Mutating a minibinder against CheD

Our target is the probable chemoreceptor glutamine deamidase CheD from Desulfovibrionaceae: MPQNQSDIRRVFLHTGDAYLGVKPTIVSTVLGSCVAISMFSPRKRQGIICHAFLPSRAEIKDVNEPSIQICRYVDTAVDHLLKSMRRLGVRKNELEVKLFGGATGLSYSQVRPSCALGIGNRNVDAALENLEAKGLKPVSMDVGGNVGRKLLFCTYSGDVWIKRLEKHMF

Our starting binder, and first reference, is: MSEERKRALSASLKRLAKVLAEWGAALATLSGEERKKANAEYRAEQRKIALEIFELMGEEGPQPQ

The two are predicted to dock like this:
């Protein structure tokens, strides 16, 4: 941690991105139907967070654009987070994993009229399934519901703070 | 964002950096009940500063700088 008047970094995390806090950083983002997954090592005082929007790369039907954002899809985002922390010498058994977001009713383009589940629920399910497949379980969750969330993640402490947004029917 | 809000945000971030450094030092040097009490106090201060940062960033949603 910086000793003197060094500022802690502040970064806004856009959809489809991840941020690895090699230096202490406050990462902010806003979640609707997207999910944020954070992984933190208490031993290293380092953490990573992603902002994923789609459950799986294979579920894109109407988008031909190749994804340049590996964390756009929940399945590939989980792999990326683990690989990034592994490169820092962090082992899975020391990671603190947290999951946030997945609100429903906020996006029209992601849900077919005949579908029983919104994209938010699918993102949460995909996150839990992919984490479980890697032997990981979130130590903290704030998911679902029908309102968006503002999020702050401190990469040095692993803390996540959530503020629920006012309910809107946009 | 007004210059006043930018300065306040910078000040809150600097205070958070200082609290995090003190928290890390306290956890490395204290043990037992002293460590638990210090950890709780620093965590509370970190939370307070995080709420200030939330208020100062209220208009910065997902948009270009």
């Amino acid at each position: 941690m910086p000793q003197n008047q060094s500022d802690i970094r502040r970064v806004f995390l856009h959809t489809g991105d991840a941020y690895l806090g090699v230096k202490p950083t406050i990462v902010s983002t806003v979640l609707g139907s997207c999910v944020a997954i954070s992984m933190f090592s208490p031993r290293k005082r380092q953490g990573i967070i992603c902002h994923a929007f789609l459950p799986s790369r294979a579920e894109i039907k109407d988008v031909n654009e190749p994804s340049i954002q590996i964390c756009r899809y929940v399945d590939t985002a989980v792999d990326h987070l683990l690989k990034s922390m592994r490169r820092l010498g962090v082992r899975k058994n020391e990671l603190e994993v947290k999951l946030f977001g997945g609100a429903t009713g906020l996006s029209y383009s992601q849900v077919r009229p005949s579908c029983a589940l919104g994209i938010g629920n699918r993102n949460v399910d995909a996150a839990l399934e992919n984490l479980e497949a890697k032997g990981l379980k979130p130590v903290s969750m704030d998911v679902g519901g029908n309102v968006g969330r503002k999020l702050l993640f401190c990469t040095y402490s692993g803390d996540v703070w959530i503020k629920r947004l006012e309910k809107h029917m946009f | 964002m007004s210059e006043e809000r930018k300065r306040a945000l910078s000040a809150s971030l600097k205070r958070l950096a200082k609290v995090l450094a003190e928290w890390g030092a306290a956890l490395a040097t204290l043990s037992g009940e002293e460590r638990k009490k210090a950890n709780a106090e620093y965590r509370a201060e970190q939370r307070k500063i995080a709420l200030e940062i939330f208020e100062l960033m209220g208009e910065e949603g997902p948009q270009p700088q």

Every structure and binding outcome here is a computational prediction, and none has been measured.

1. Leu16 to Phe with Phe54 to Lys weakens predicted binding. Phe54 lies against the target's Lys150 to Leu152 and Trp161 to Lys163, whereas lysine only grazes Trp161. The binder shifts, and residue 16 leaves the target's Ile26 for Cys154 and Trp161. Losing that broad hydrophobic contact at 54 is the likely cost.

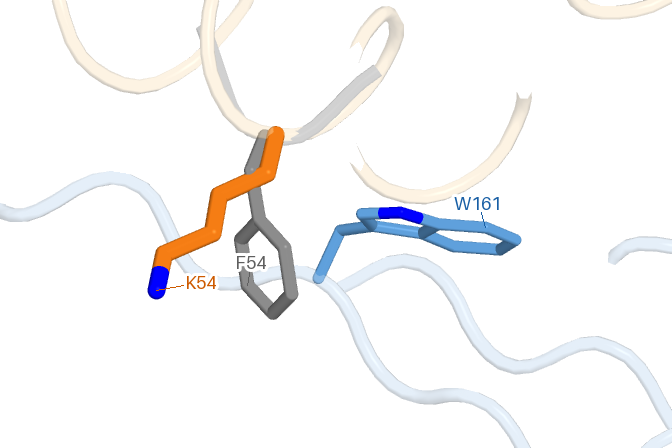
Phe54 to Lys by the target's Trp161, with the old binder overlaid on the new pose, the old side chain gray, the new orange and target residues blue. Here and below, any dashes link polar atoms that lie close in one sampled model; a bond that most other predictions lack is treated as absent in the text.

2. With Lys14 to Gly and Leu16 to Phe, predicted binding holds. Residue 14, on the first helix, hardly touches the target either way. Phe16 keeps the target's Ile26 and adds Leu152 and Trp161, but the binder shifts and gives up contacts elsewhere. So Phe16 can be tolerated, which points toward Lys54 as the earlier problem.

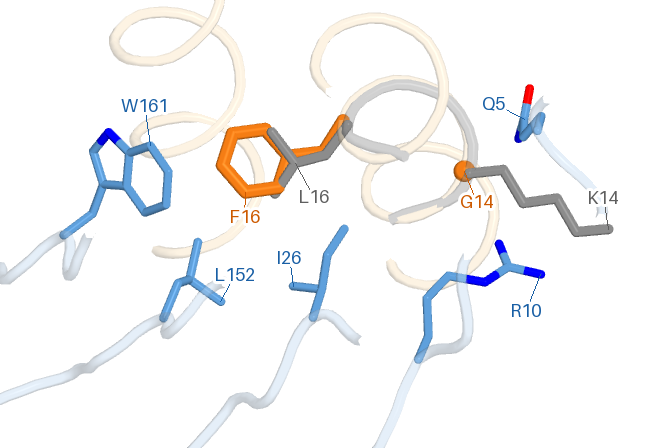
Lys14 to Gly and Leu16 to Phe, overlaid, with the target's Gln5, Arg10, Ile26, Leu152 and Trp161.

3. Leu9 to Phe with Phe54 to Trp is expected to weaken the complex greatly. Leu9 rests on the target's Arg10 and Phe54 fills the site by Leu152 and Trp161, but this variant cannot be placed reliably. Tryptophan may be too bulky for that site, though both side chains grow at once.

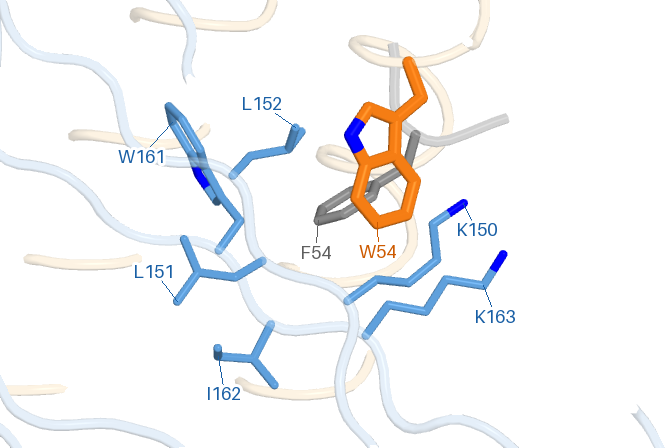
Phe54 to Trp among the target's Lys150 to Leu152 and Trp161 to Lys163.

4. We assess Glu60 to Gly with Gly61 to Gln, and the binder is predicted to fall far short of the reference. In the binder's tail, Glu60 forms a salt bridge with the target's Arg10, and Gly61 brushes its Phe12. No dependable pose remains. The pair removes a charge and relocates a flexible glycine, and we cannot separate those effects.

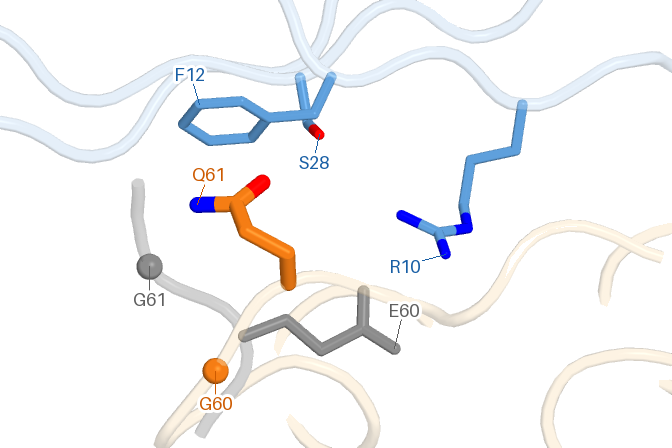
Glu60 to Gly and Gly61 to Gln, laid onto the earlier pose, near the target's Arg10, Phe12 and Ser28.

5. The predicted effect of Ala21 to Val and Ala50 to Val is a reduction in binding. The alanines touch the target's Met1 and Trp161 respectively, and the valines add its Gln5 and Leu152. But the binder moves, separating Leu20 from the target's Tyr156 and Trp23 from its Arg45. Perhaps branched side chains disturb how the helices sit.

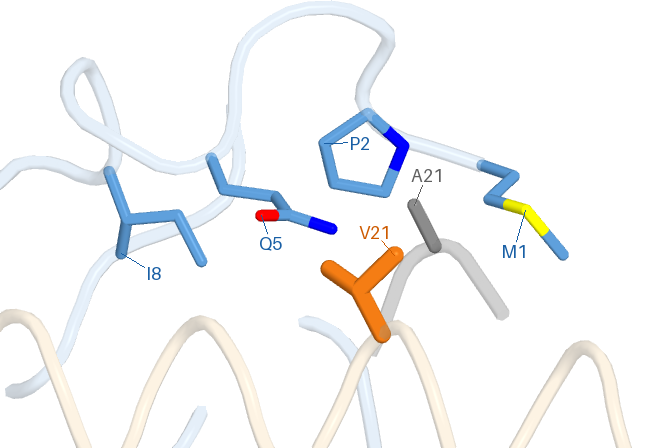
Ala21 to Val near the target's Met1, Pro2, Gln5 and Ile8.

6. Leu20 to Met with Glu60 to Lys sharply weakens predicted binding. Leu20 nestles against the target's Met1, Cys154 and Tyr156, and after the mutations the binder's placement is uncertain. Methionine may fit less snugly, or Lys60 may be repelled by the target's Arg10.

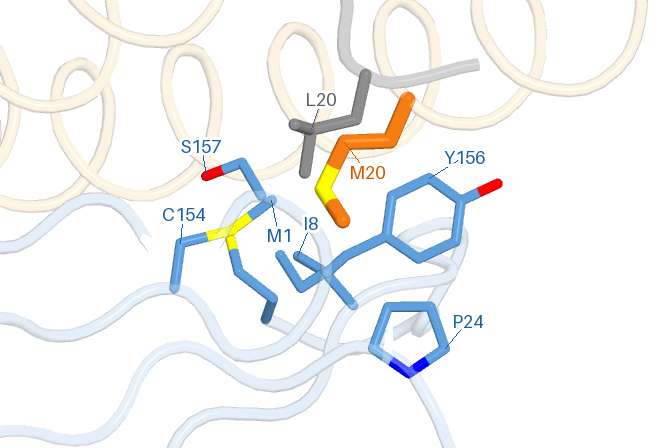
Leu20 to Met near the target's Met1, Cys154 and Tyr156.

7. With Phe54 to Leu and Pro62 to Asp, predicted binding improves greatly. Leucine keeps all of phenylalanine's neighbors, and its backbone now hydrogen-bonds to the target's Lys150. Asp62 gives up proline's contacts with the target's Phe12 and Val30. A smaller hydrophobic residue may let the second helix settle closer, although neither mutation is tested alone. This variant becomes the reference.

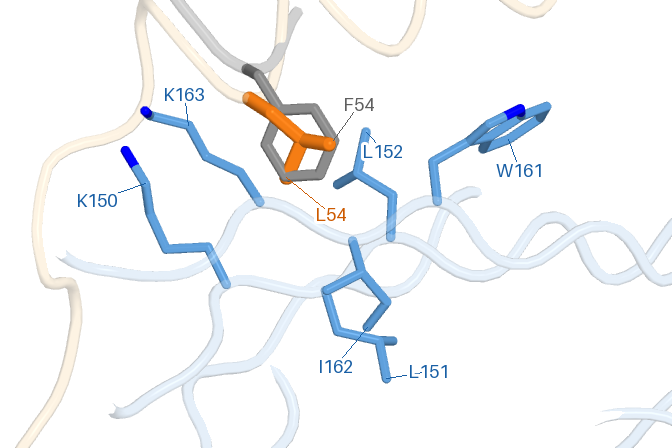
Phe54 to Leu among the target's Lys150 to Leu152 and Trp161 to Lys163.

8. Leu20 to Tyr with Glu59 to Lys is expected to leave a much weaker complex. Leu20 sits on the target's Cys154 and Tyr156, while Glu59 skims its Val30, Leu165 and Met169. The variant finds no convincing pose. A ring may crowd the leucine's site, and the charge reversal in the tail could also matter.

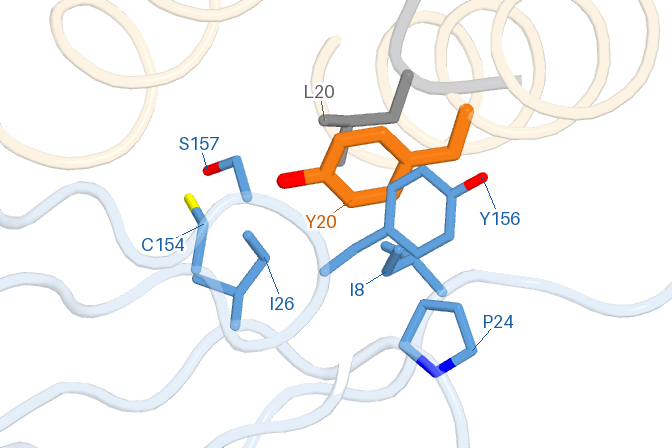
Leu20 to Tyr near the target's Ile26, Cys154 and Tyr156.

9. We assess Ala17 to Gly with Glu55 to Ser, and the binder is predicted to perform about like the reference. Gly17 loosens the contact with the target's Ile8, and Ser55 loses the salt bridge to its Lys163. The binder shifts, bringing Leu16 onto that isoleucine and Gln46 into a hydrogen bond with the target's Ser157, which may compensate. We keep the reference.

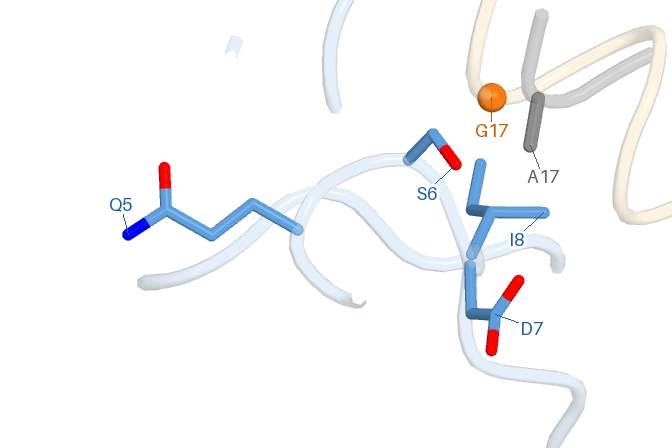
Ala17 to Gly beside the target's Gln5 to Ile8.

10. The predicted effect of Ala25 to Gly with Arg43 to Leu is a large loss of binding. Ala25 scarcely reaches the target, but Arg43 pairs with its Asp159, and leucine cannot. No reliable complex emerges. The missing salt bridge is a plausible cause, though glycine may also destabilize the first helix.

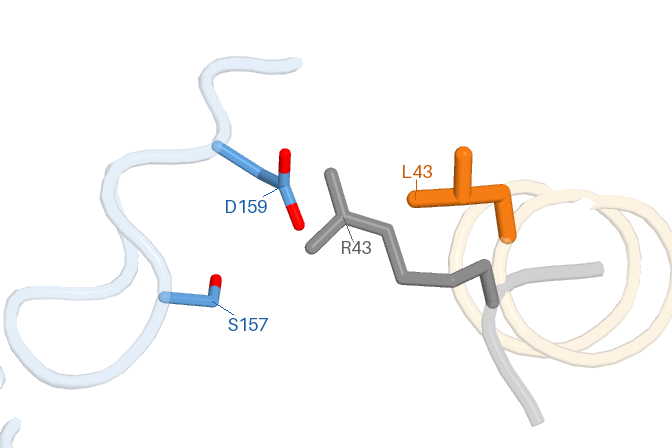
Arg43 to Leu by the target's Ser157 and Asp159.

11. Glu55 to Asp with Gln65 to Tyr greatly weakens predicted binding. Yet Asp55 preserves both the packing and the salt bridge with the target's Lys163. Residue 65, previously without a steady partner, merely grazes the target's Tyr108. These contacts do not explain the loss.

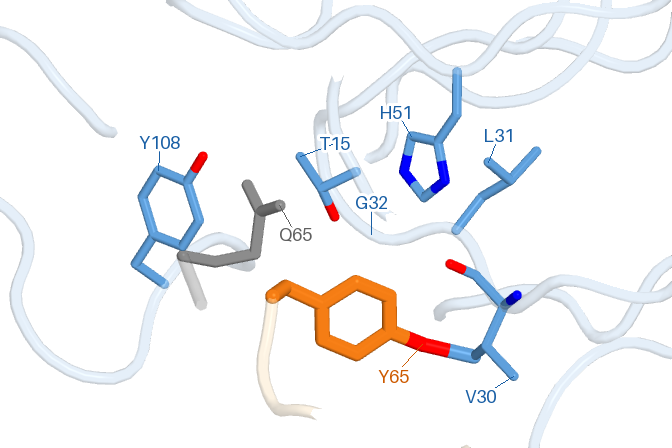
Gln65 to Tyr, overlaid, near the target's Val30, His51 and Tyr108.

12. With Trp23 to Thr and Ala25 to Ile, predicted binding worsens. Trp23 spreads its ring over the target's Tyr156 and Ser157, whereas threonine makes no lasting contact. Ile25 loses only a faint touch on the target's Met1, so the missing ring is the likelier cause.

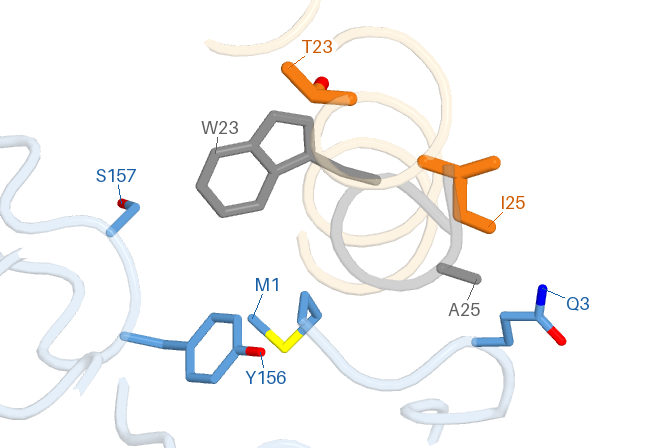
Trp23 to Thr and Ala25 to Ile near the target's Met1, Tyr156 and Ser157.

13. Ala25 to Leu with Glu60 to Asp is expected to weaken the complex severely. In this reference, Ala25 only brushes the target's Met1, and Glu60 its Phe12. Even so, the variant has no trustworthy pose, which such marginal contacts cannot account for.

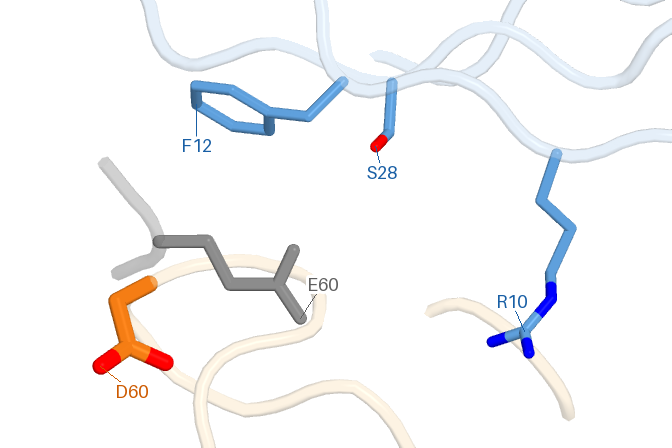
Glu60 to Asp near the target's Arg10, Phe12 and Ser28.

14. We assess Leu27 to Met with Glu60 to Asn, and the binder is predicted to outperform the reference. Residue 27 just reaches the target's Arg45 either way, while Asn60 adds a light touch on its Val30 to that on Phe12. The contacts offer little explanation, but position 60 evidently need not be acidic here. Both mutations enter the reference.

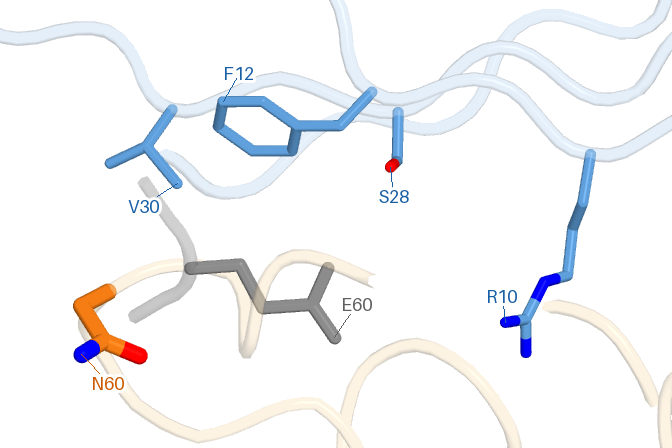
Glu60 to Asn near the target's Arg10, Phe12, Ser28 and Val30.

15. The predicted effect of Leu13 to Tyr with Gln46 to Met is an improvement in binding. Tyr13 keeps leucine's partners, the target's Arg10 and Ile26. Met46 lies against the target's Trp161, which glutamine hardly reached, and Trp23 regains the target's Arg45. Better hydrophobic packing may outweigh the binder's Arg35 and Arg43 now approaching that same positive charge. We carry both mutations forward.

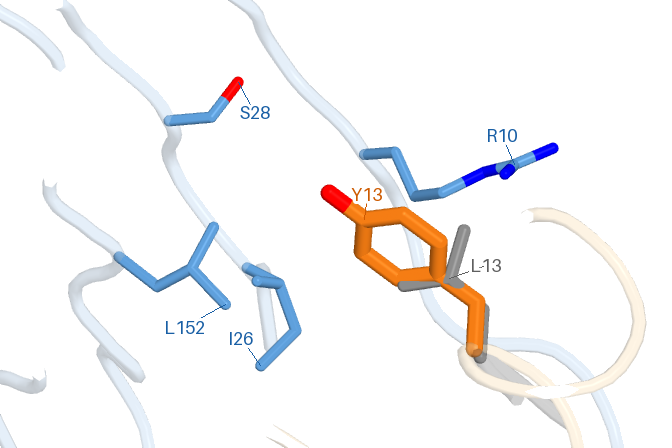
Leu13 to Tyr by the target's Arg10, Ile26, Ser28 and Leu152.

16. Leu9 to Gln with Leu54 to Tyr weakens predicted binding. Residue 9 goes from no stable contact to grazing the target's Arg10. Tyr54 hydrogen-bonds to the target's backbone at Lys150, Leu152 and Trp161, but no longer packs against Leu151. Added hydrogen bonds are not enough, perhaps because this site suits a compact hydrophobic residue better.

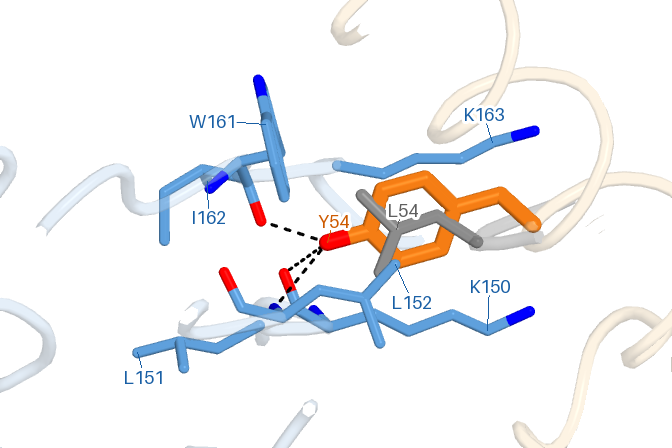
Leu54 to Tyr among the target's Lys150 to Leu152 and Trp161 to Lys163.

17. With Arg47 to Lys and Glu59 to Asp, predicted binding holds. Lysine lies along the target's Trp161 as arginine does, presumably through its hydrocarbon stem. Asp59 stays against the target's Leu165 and adds a salt bridge to its Lys150. With no clear net gain, the reference stands.

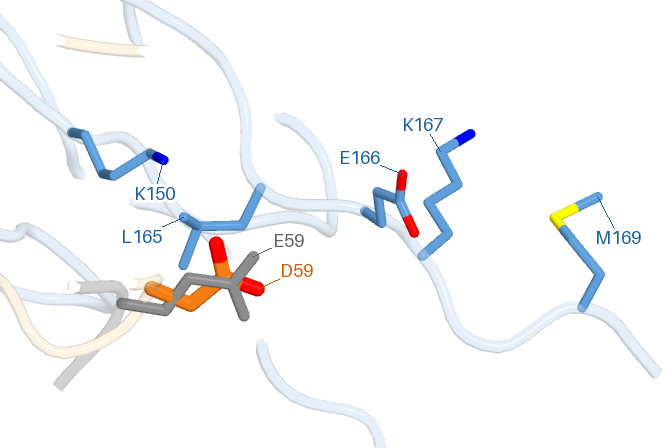
Glu59 to Asp near the target's Lys150 and Leu165.

18. Leu9 to Tyr with Asp62 to Glu is expected to leave the complex essentially unchanged. Tyr9 only skims the target's Arg10, and neither acid at 62 holds a target contact. Both positions appear peripheral in this pose, and we adopt neither mutation.

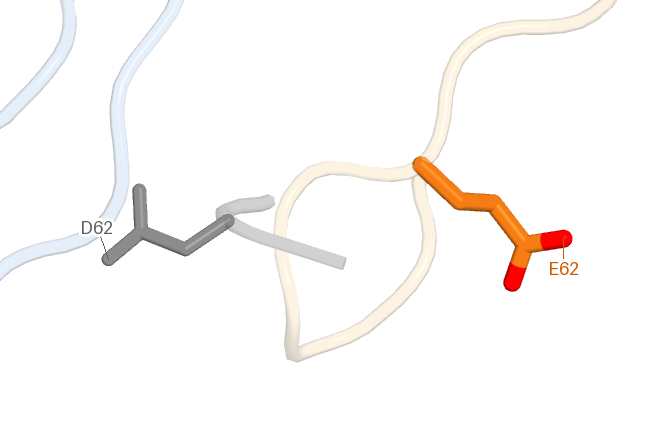
Asp62 to Glu, overlaid, with no target residue close enough to draw.

The best design is variant 15, confidently modelled and predicted to bind far better than the start. It carries Leu13 to Tyr, Leu27 to Met, Gln46 to Met, Phe54 to Leu, Glu60 to Asn and Pro62 to Asp.

Its sequence is: MSEERKRALSASYKRLAKVLAEWGAAMATLSGEERKKANAEYRAEMRKIALEILELMGENGDQPQ

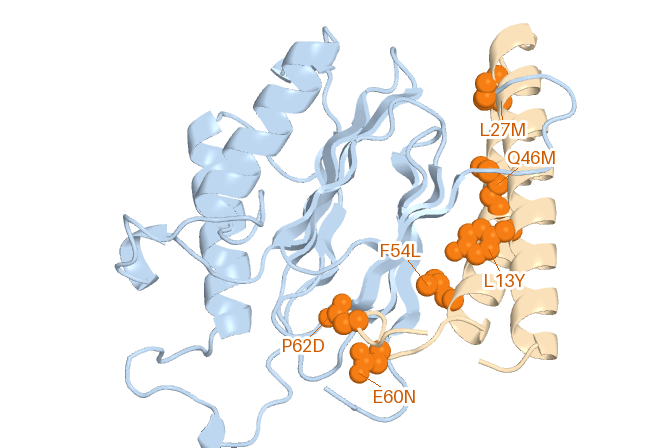
The final complex, with the target pale blue, the binder pale orange and the mutated side chains as orange spheres.

So what does CheD want? The predictions favor hydrophobic cover for its strands around Leu152 and Trp161. On the binder's second helix, that means a compact leucine at 54, its backbone bonded to the target's Lys150, supported by Met46, a small Ala50, Ile53 and a long side chain at 47. On the first helix, they favor Tyr13 and Leu16 over the target's Ile26, leucine at 20 against its Cys154 and Tyr156, and a large ring at 23 beside its Tyr156 and Ser157.

Among polar residues, the predictions favor keeping Arg43 opposite the target's Asp159 and using asparagine at 60, while Glu55's salt bridge appears replaceable. They argue against lysine or larger aromatics at 54, valines at 21 and 50 together, and replacing Leu20, Trp23 or Ala25. Since every variant carries paired mutations, these preferences remain inferences, and an added contact alone does not promise better predicted binding.